Side-chain chemistry of a minibinder against a DUF4397 protein

How can a pair of helices grip a surface that mixes greasy side chains, polar groups and exposed backbone? Covering a nonpolar group is usually favorable, but covering a polar one strips away its water, a cost that a new partner must repay. This is the problem posed by a site on the DUF4397 domain-containing protein from Eubacteriales, here facing a 91-residue minibinder. All structures and binding outcomes below come from a predictive model rather than from measurement.

Target sequence: MNFYDCPCGCIKPCESYSYAQYAIQANPPSRSDLPMFVLFQEDKRISLSDTKIFLEPGYLYLIDFLFLATPETDSFMQITPKINGVLKLLYSFFAPTGSASRNTSASGSFTVSVMGDSTNVSFNLTYPDKVKNIDISGAVSVTMLHKIKNCSTVRPDVSIQNS

Starting binder sequence: DDNLTPQEKAQIKENLTYLLMQIDNFLATGEKRYERKAYTALKQLAEEFGGIAPDYKRTFDYYIAKLEAGEDPLDVFRAAREDLQEIYDSL

This is the structural model for those sequences.
């Protein structure tokens, strides 16, 4: 375990980190958020409610996703992360199929800095109306990378906890 | 659209960056994957931001309707590029 000096007088505790892994196995409608379930969750700083992953403030998080699905041949699905209900198209993955198979996959990785208020993350699934059965499966991994330190804040944190 | 917060402007601008990139790639290559990405993003922007930006939604819906009516996607996206750039620049 490493600690380092903070020039603004931040408390330097031993940091505990959190991580979680969620999965999906479903056939959701187009332009909907993916329902997930817990595979692993270290604590409540990263938690899940149906389609939304809640992230405790004060940390930088890495989020990885990998999904497998069966839209149709010569078709596609698109996975677009949402942060606090807002689409993040630049983080999206467009997963086409070819003419020989309806199988495809989408994967991506992005970070979220959660400064003051709790943040939720979800995944929009979009596919053409002609697709009848998507059969999507996969997983999302959430890793707390580090505590965000902001030496320009107006006063030291007076929290009782060592964090 | 005159009452957008700085946060709302930034959110719209970020997603417009994606749309403009897909349009530019489509206009440069003619490849169907970029046409599909641009069309899908245009619809997603109209749905996501239409409530807070009704003037922008009218522009999005105008080009969506031309695409859905079967007009040539190269011609439609060439015209859309100009209007979408103006929206981007106003944010």
């Amino acid at each position: 375990m490493n600690f380092y000096d903070c020039p603004c007088g931040c408390i330097k505790p031993c940091e505990s980190y959190s991580y979680a892994q969620y999965a999906i196995q479903a056939n959701p409608p187009s332009r909907s958020d993916l329902p997930m379930f817990v595979l692993f969750q270290e604590d409540k700083r990263i938690s899940l409610s149906d389609t939304k992953i809640f992230l405790e403030p004060g940390y930088l998080y890495l989020i990885d996703f990998l999904f497998l699905a069966t839209p149709e041949t010569d078709s596609f699905m698109q996975i677009t992360p949402k942060i606090n209900g807002v689409l993040k198209l630049l983080y999206s993955f467009f997963a086409p199929t070819g003419s020989a198979s309806r199988n495809t996959s989408a994967s991506g990785s992005f970070t979220v800095s959660v400064m003051g208020d709790s943040t939720n993350v979800s995944f929009n699934l979009t596919y053409p109306d002609k697709v009848k059965n998507i059969d999507i499966s996969g997983a999302v991994s959430v890793t707390m990378l580090h505590k965000i330190k902001n030496c320009s804040t107006v006063r030291p944190d007076v929290s009782i906890q060592n964090s | 659209d005159d009452n957008l917060t700085p946060q709302e402007k930034a959110q719209i601008k970020e997603n417009l960056t994606y749309l403009l990139m897909q349009i530019d790639n489509f206009l440069a290559t003619g490849e169907k994957r970029y046409e599909r990405k641009a069309y899908t993003a245009l619809k997603q922007l109209a749905e996501e931001f239409g409530g807070i930006a009704p003037d922008y939604k009218r522009t999005f819906d105008y080009y969506i309707a031309k695409l859905e009516a079967g007009e040539d996607p190269l011609d439609v996206f060439r015209a859309a590029r100009e209007d979408l750039q103006e929206i981007y620049d106003s944010l």

The binder's first helix lies along target residues Val86 to Leu90. Its second helix shares part of that stretch and also reaches the target's Arg31, Phe76 and Phe94. Each mutant is built on and compared with the parent, meaning the best design so far.

Q: Glu14, in the binder's first helix, forms a salt bridge with target Lys88 and rests against target Leu90. Arg33, in the second helix, has no lasting contact with the target. What does E14Q/R33Y do?

A: It is predicted to diminish binding greatly, and the parent stays. The mutant cannot be placed reliably on the target. Losing the negative charge near Lys88 is a plausible cause, but the effects of the two replacements cannot be separated.

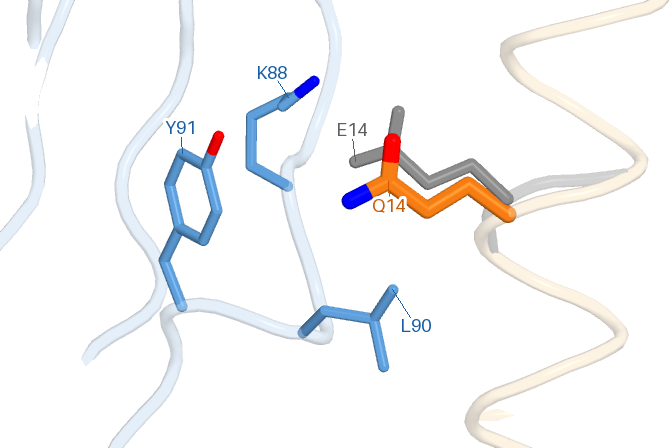
E14Q overlaid on the parent's pose near target Lys88, Leu90 and Tyr91, with the old side chain gray, the new one orange and the target's residues blue. In every panel, a dashed line is a polar contact in that particular model; only those that persist from model to model count as bonds in the text.

Q: Tyr18, in the first helix, lies against target Leu89 and Leu90. How does Y18Q fare?

A: It is expected to hurt binding badly and is dropped. No dependable binding arrangement emerges. Glutamine probably cannot supply the broad surface with which an aromatic ring covers these leucines.

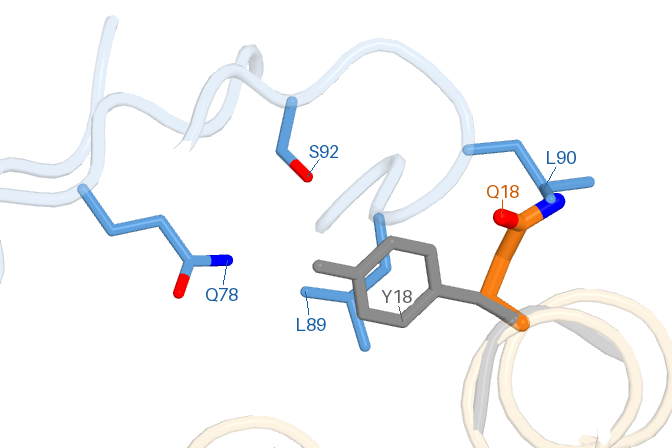
Y18Q overlaid on the parent's pose beside target Gln78, Leu89, Leu90 and Ser92.

Q: Gln11, in the first helix, touches target Val86, while Leu45, in the second, makes no consistent contact. What follows from Q11D/L45I?

A: A large boost in binding is predicted, and this mutant becomes the parent. Asp11 still touches Val86, Ile45 meets target Leu89, and binder Tyr18 gains a hydrogen bond to target Gln78. Isoleucine's different branching may improve the fit, and aspartate may suit the nearby target Lys88, but neither replacement can take the credit alone.

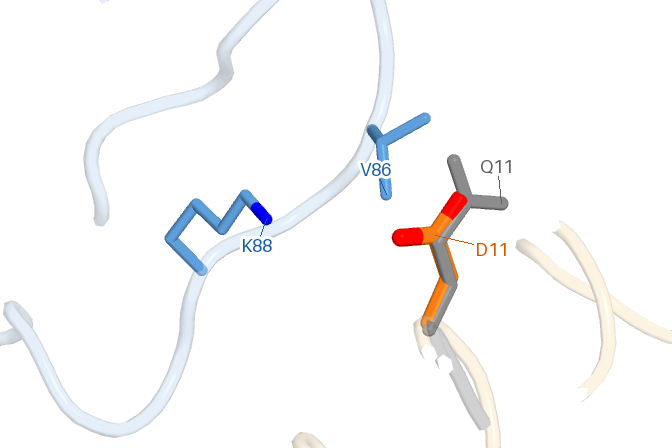
Q11D beside target Val86 and Lys88.

Q: Arg36, in the second helix, hydrogen-bonds to the backbone of target Asp74 and leans on target Phe76 and Phe94. What about R36Q?

A: Predicted binding is about the same, so the parent keeps arginine. Gln36 loses the backbone bond but stays against both phenylalanines, which suggests that this bond adds little.

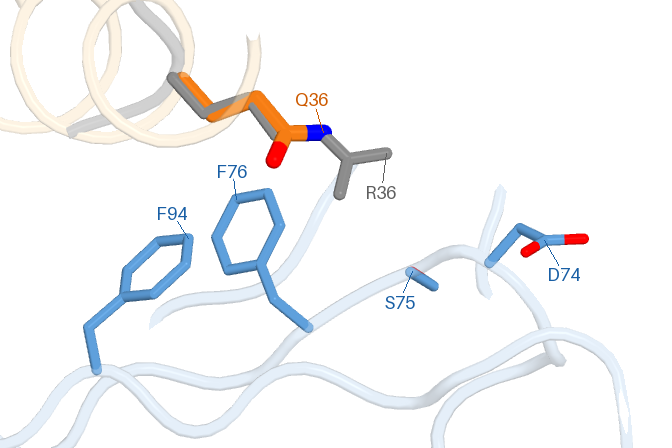
R36Q with target Asp74, Ser75, Phe76 and Phe94.

Q: Thr40, in the second helix, only grazes target Phe76, Gln78 and Thr126. What happens with T40N?

A: It is expected to help binding and is carried forward. Asn40 sits against Phe76 and hydrogen-bonds to Gln78 and Thr126. Binder Gln44 trades its bond to Thr126 for bonds to target Gln78 and Thr80, and binder Asn15 settles against target Leu87. The asparagine amide, both a donor and an acceptor, seems to organize a polar network across the target's strands.

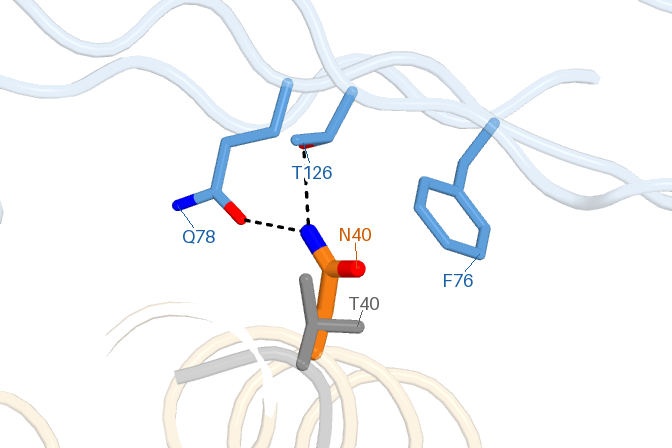
T40N with target Phe76, Gln78 and Thr126.

Q: Binder Tyr18 now bonds to target Gln78 as well as covering target Leu89 and Leu90. What does Y18S do?

A: Binding is predicted to diminish sharply, so tyrosine stays. The complex has no trustworthy geometry. Serine offers a hydroxyl too, but is presumably too small to cover the leucines or reach Gln78.

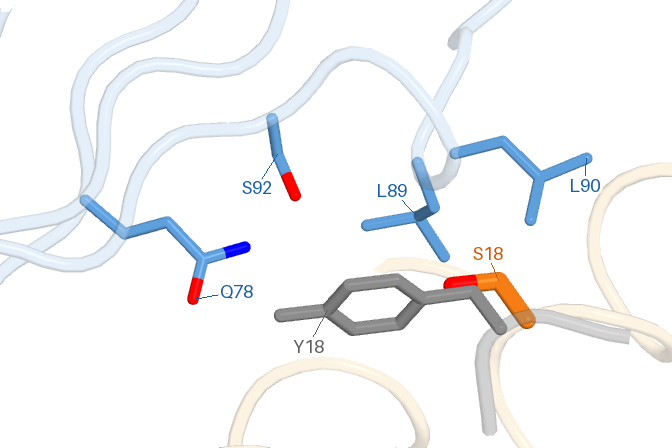
Y18S near target Gln78, Leu89, Leu90 and Ser92.

Q: Glu48, in the second helix, rests on target Leu87. How does E48L compare?

A: It is expected to hurt binding severely and is set aside. Leu48 touches target Val86 as well as Leu87, while binder Glu14 loses contact with target Leu90. These contacts do not explain so large a loss, though they warn that adding nonpolar contact need not help.

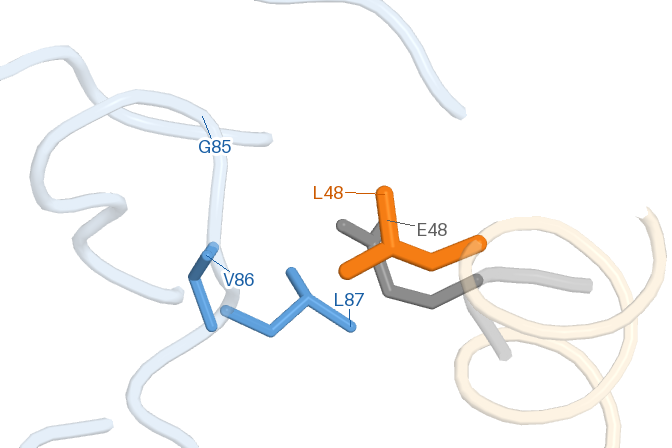
E48L beside target Gly85, Val86 and Leu87.

Q: Asp2 sits in a loop at the start of the binder, with no regular target partner. What comes of D2L?

A: Predicted binding is essentially unchanged, and the parent stands. Leu2 also finds no partner, probably because it is too far from the interface. Binder Ala41 gains contact with target Leu89, without evident benefit.

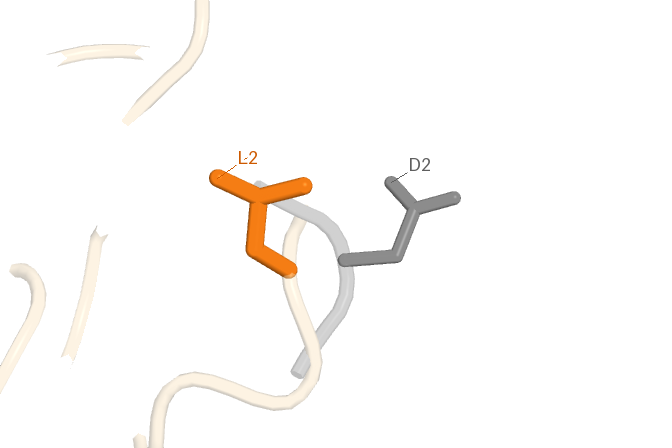
D2L, with no target residue close enough to be drawn.

Q: Return to binder Glu48, lying against target Leu87. What does E48H do?

A: It is predicted to boost binding and joins the parent. His48 contacts target Val86 and Leu87 and hydrogen-bonds to the backbone of target Gly85 and Leu87. Leucine reaches the same side chains but cannot make those bonds, so this loop appears to favor a residue that satisfies its backbone while covering it.

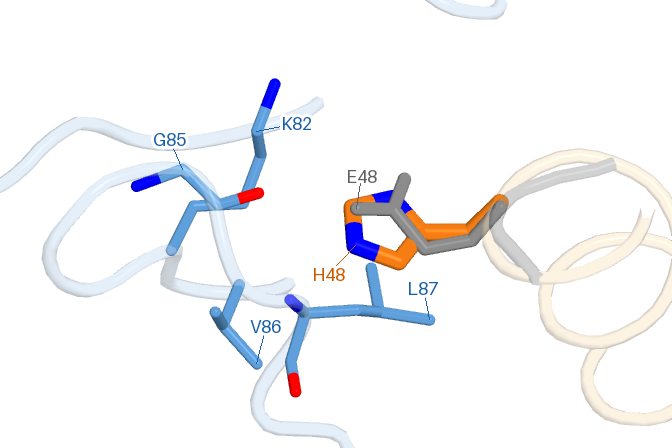
E48H with target Lys82, Gly85, Val86 and Leu87.

Q: Binder Asn40 touches target Phe76 and bonds to target Gln78 and Thr126. Its neighbor Ala41 just brushes target Leu89. What is the effect of N40D/A41L?

A: The pair is expected to hurt binding greatly and is not kept. With no reliable placement, the new contacts are unknown. Aspartate removes a hydrogen-bond donor and may bury a charge, while leucine may crowd the interface. Either could be responsible.

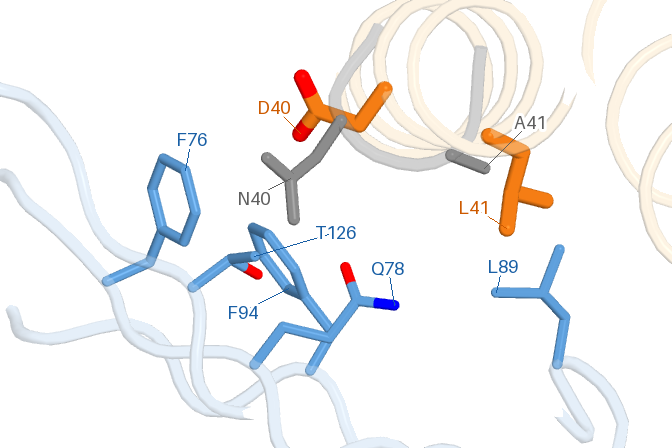
N40D/A41L near target Phe76, Gln78, Leu89, Phe94 and Thr126.

Q: Binder Glu14 pairs with target Lys88 and touches target Leu90. How does E14V fare?

A: It is predicted to diminish binding, so glutamate remains. Val14 keeps the Leu90 contact but offers Lys88 no opposite charge, which likely accounts for the loss.

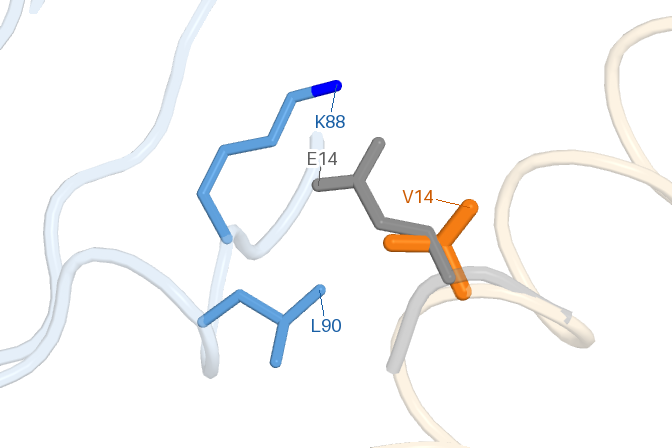
E14V beside target Lys88 and Leu90.

Q: Consider binder Asn40 again, against target Phe76 and bonded to target Gln78 and Thr126. What about N40M?

A: The replacement is expected to hurt binding, and the parent stays. Met40 still meets Phe76 but makes neither bond. Binder Gln44 also loses its bonds to target Gln78 and Thr80, and binder Asn15 its packing against target Leu87. This supports the idea that Asn40 steadies a wider network.

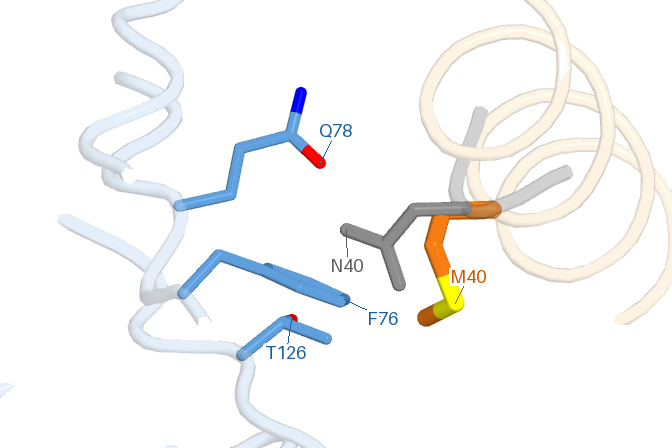
N40M with target Phe76, Gln78 and Thr126.

Q: Asn15, in the first helix, nestles against target Leu87 and Leu89 and bonds to their backbone. Binder Arg36 now does likewise with target Ser75. What does N15V/R36N do?

A: Binding is predicted to diminish steeply, and neither replacement is kept. Val15 retains only contact with Leu89, and Asn36 lies against target Phe76 and Phe94. Since position 36 tolerates glutamine, the backbone bonds lost at position 15 are the likelier cause, although this mutant does not isolate them.

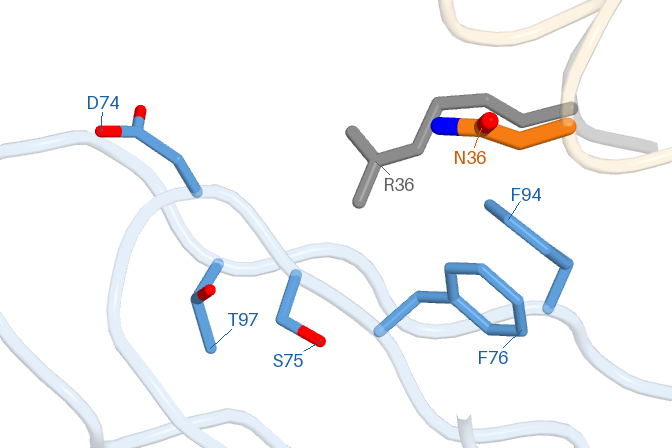
R36N near target Asp74, Ser75, Phe76 and Phe94.

Q: Binder Tyr18 covers target Leu89 and Leu90 and bonds to target Gln78. Lys37, in the second helix, lies on target Phe94. What follows from Y18W/K37M?

A: Expected binding holds about level, and the parent is retained. Trp18 covers the same leucines and bonds to the backbone of Leu89 instead of to Gln78, while Met37 stays on Phe94. Each seems to preserve the useful feature, a broad ring in one case and a long aliphatic stretch in the other.

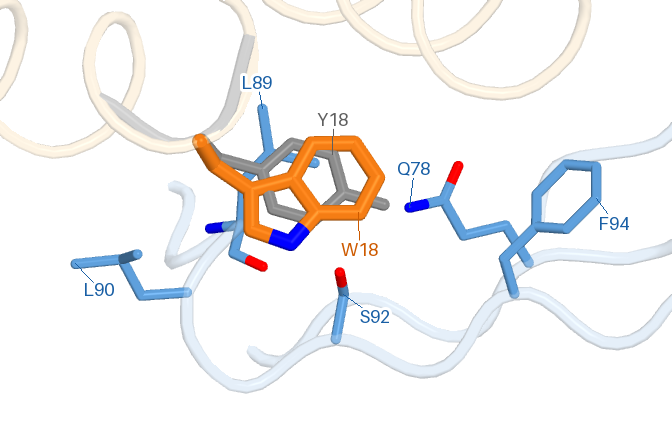
Y18W with target Gln78, Leu89, Leu90, Ser92 and Phe94.

Q: Binder Glu14 still has its salt bridge to target Lys88 and its contact with target Leu90. What happens with E14D?

A: Little difference in binding is predicted, and the parent keeps glutamate. The shorter Asp14 only skims Leu90 and shows no salt bridge. Set beside the valine result, this suggests that negative charge near Lys88 matters more than an exact pairing.

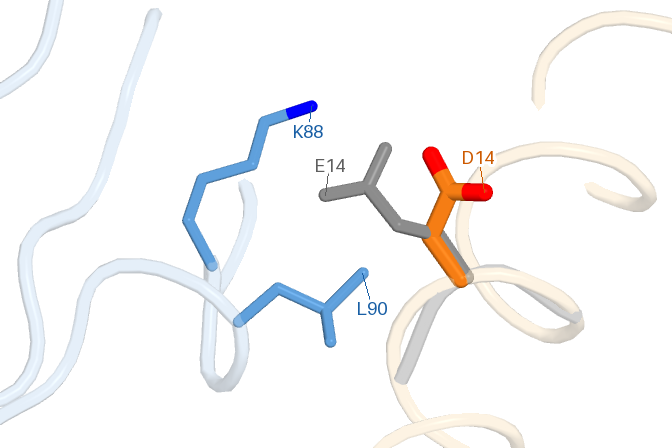
E14D beside target Lys88 and Leu90.

Q: Binder Tyr18 and Asn40 both bond to target Gln78. The tyrosine also covers target Leu89 and Leu90, and the asparagine engages target Phe76 and Thr126. How does Y18F/N40Q compare?

A: It is expected to hurt binding and is discarded. Phe18 and Gln40 keep the nonpolar contacts but lose the hydrogen bonds, and binder Gln44 loses its bond to target Thr80 and its contact with Thr126. The missing hydroxyl, the longer amide side chain or both may disturb the network.

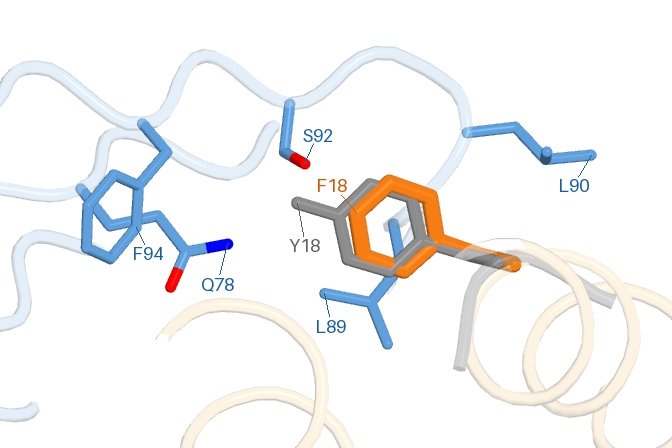
Y18F near target Gln78, Leu89, Leu90, Ser92 and Phe94.

Q: Binder Asn40 engages target Phe76, Gln78 and Thr126. One helical turn along, Gln44 bonds to target Gln78 and Thr80 and touches Thr126. What does N40T/Q44L do?

A: Predicted binding stays much the same, so the parent stands. Thr40 touches Thr126, and Leu44 meets target Arg31 and Leu87. Binder Arg33, Arg36 and Ala41 gain contact with target Phe94, Phe76 and Leu89, respectively, while binder His48 loses its backbone bonds and its contact with target Val86. The new packing may offset the lost hydrogen bonds.

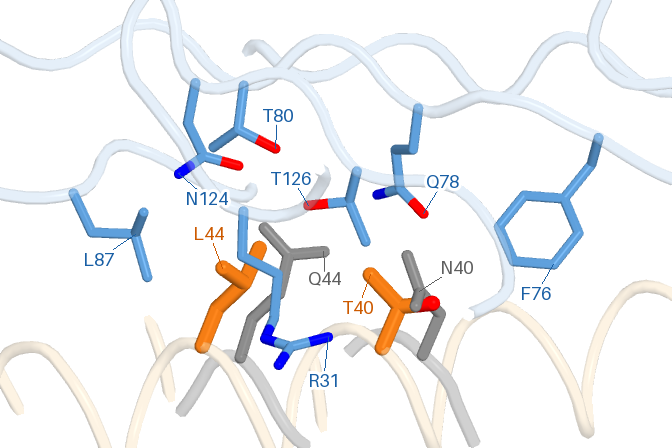
N40T/Q44L with target Arg31, Phe76, Gln78, Thr80, Leu87 and Thr126.

The best design of the series carries Q11D/T40N/L45I/E48H and is predicted to bind far better than the starting design.

Final binder sequence: DDNLTPQEKADIKENLTYLLMQIDNFLATGEKRYERKAYNALKQIAEHFGGIAPDYKRTFDYYIAKLEAGEDPLDVFRAAREDLQEIYDSL

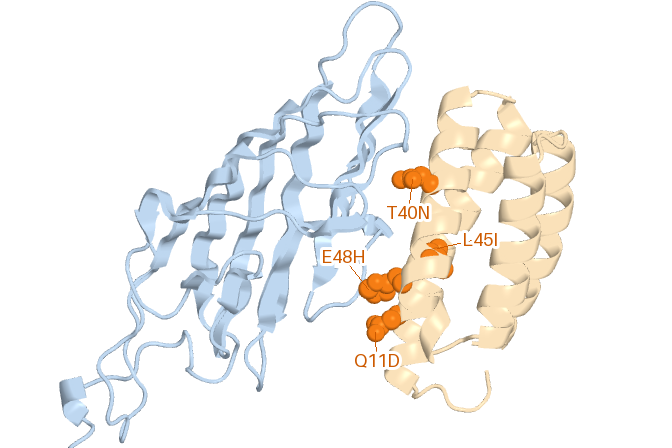
The whole final complex, with the target pale blue, the binder pale orange and the side chains that differ from the start as orange spheres.

What, then, does this target want? Along its stretch from Gly85 to Leu90, the predictions favor covering the nonpolar side chains while hydrogen-bonding to the backbone. On the binder, that means a large aromatic residue at 18, tyrosine or apparently tryptophan, with histidine at 48 and probably asparagine at 15. They also favor an acidic residue at 14, near target Lys88, and the binder's Asp11 and Ile45 as a pair.

Over target Gln78, Thr80 and Thr126, the predictions favor the amides of binder Asn40 and Gln44, although threonine and leucine together do about as well. Binder positions 36 and 37 appear more forgiving. The choices they disfavor are a small or flexible polar residue in place of the ring at 18, loss of the charge at 14, and nonpolar replacements such as methionine at 40 or leucine at 48, which touch the target but cannot make the hydrogen bonds it offers.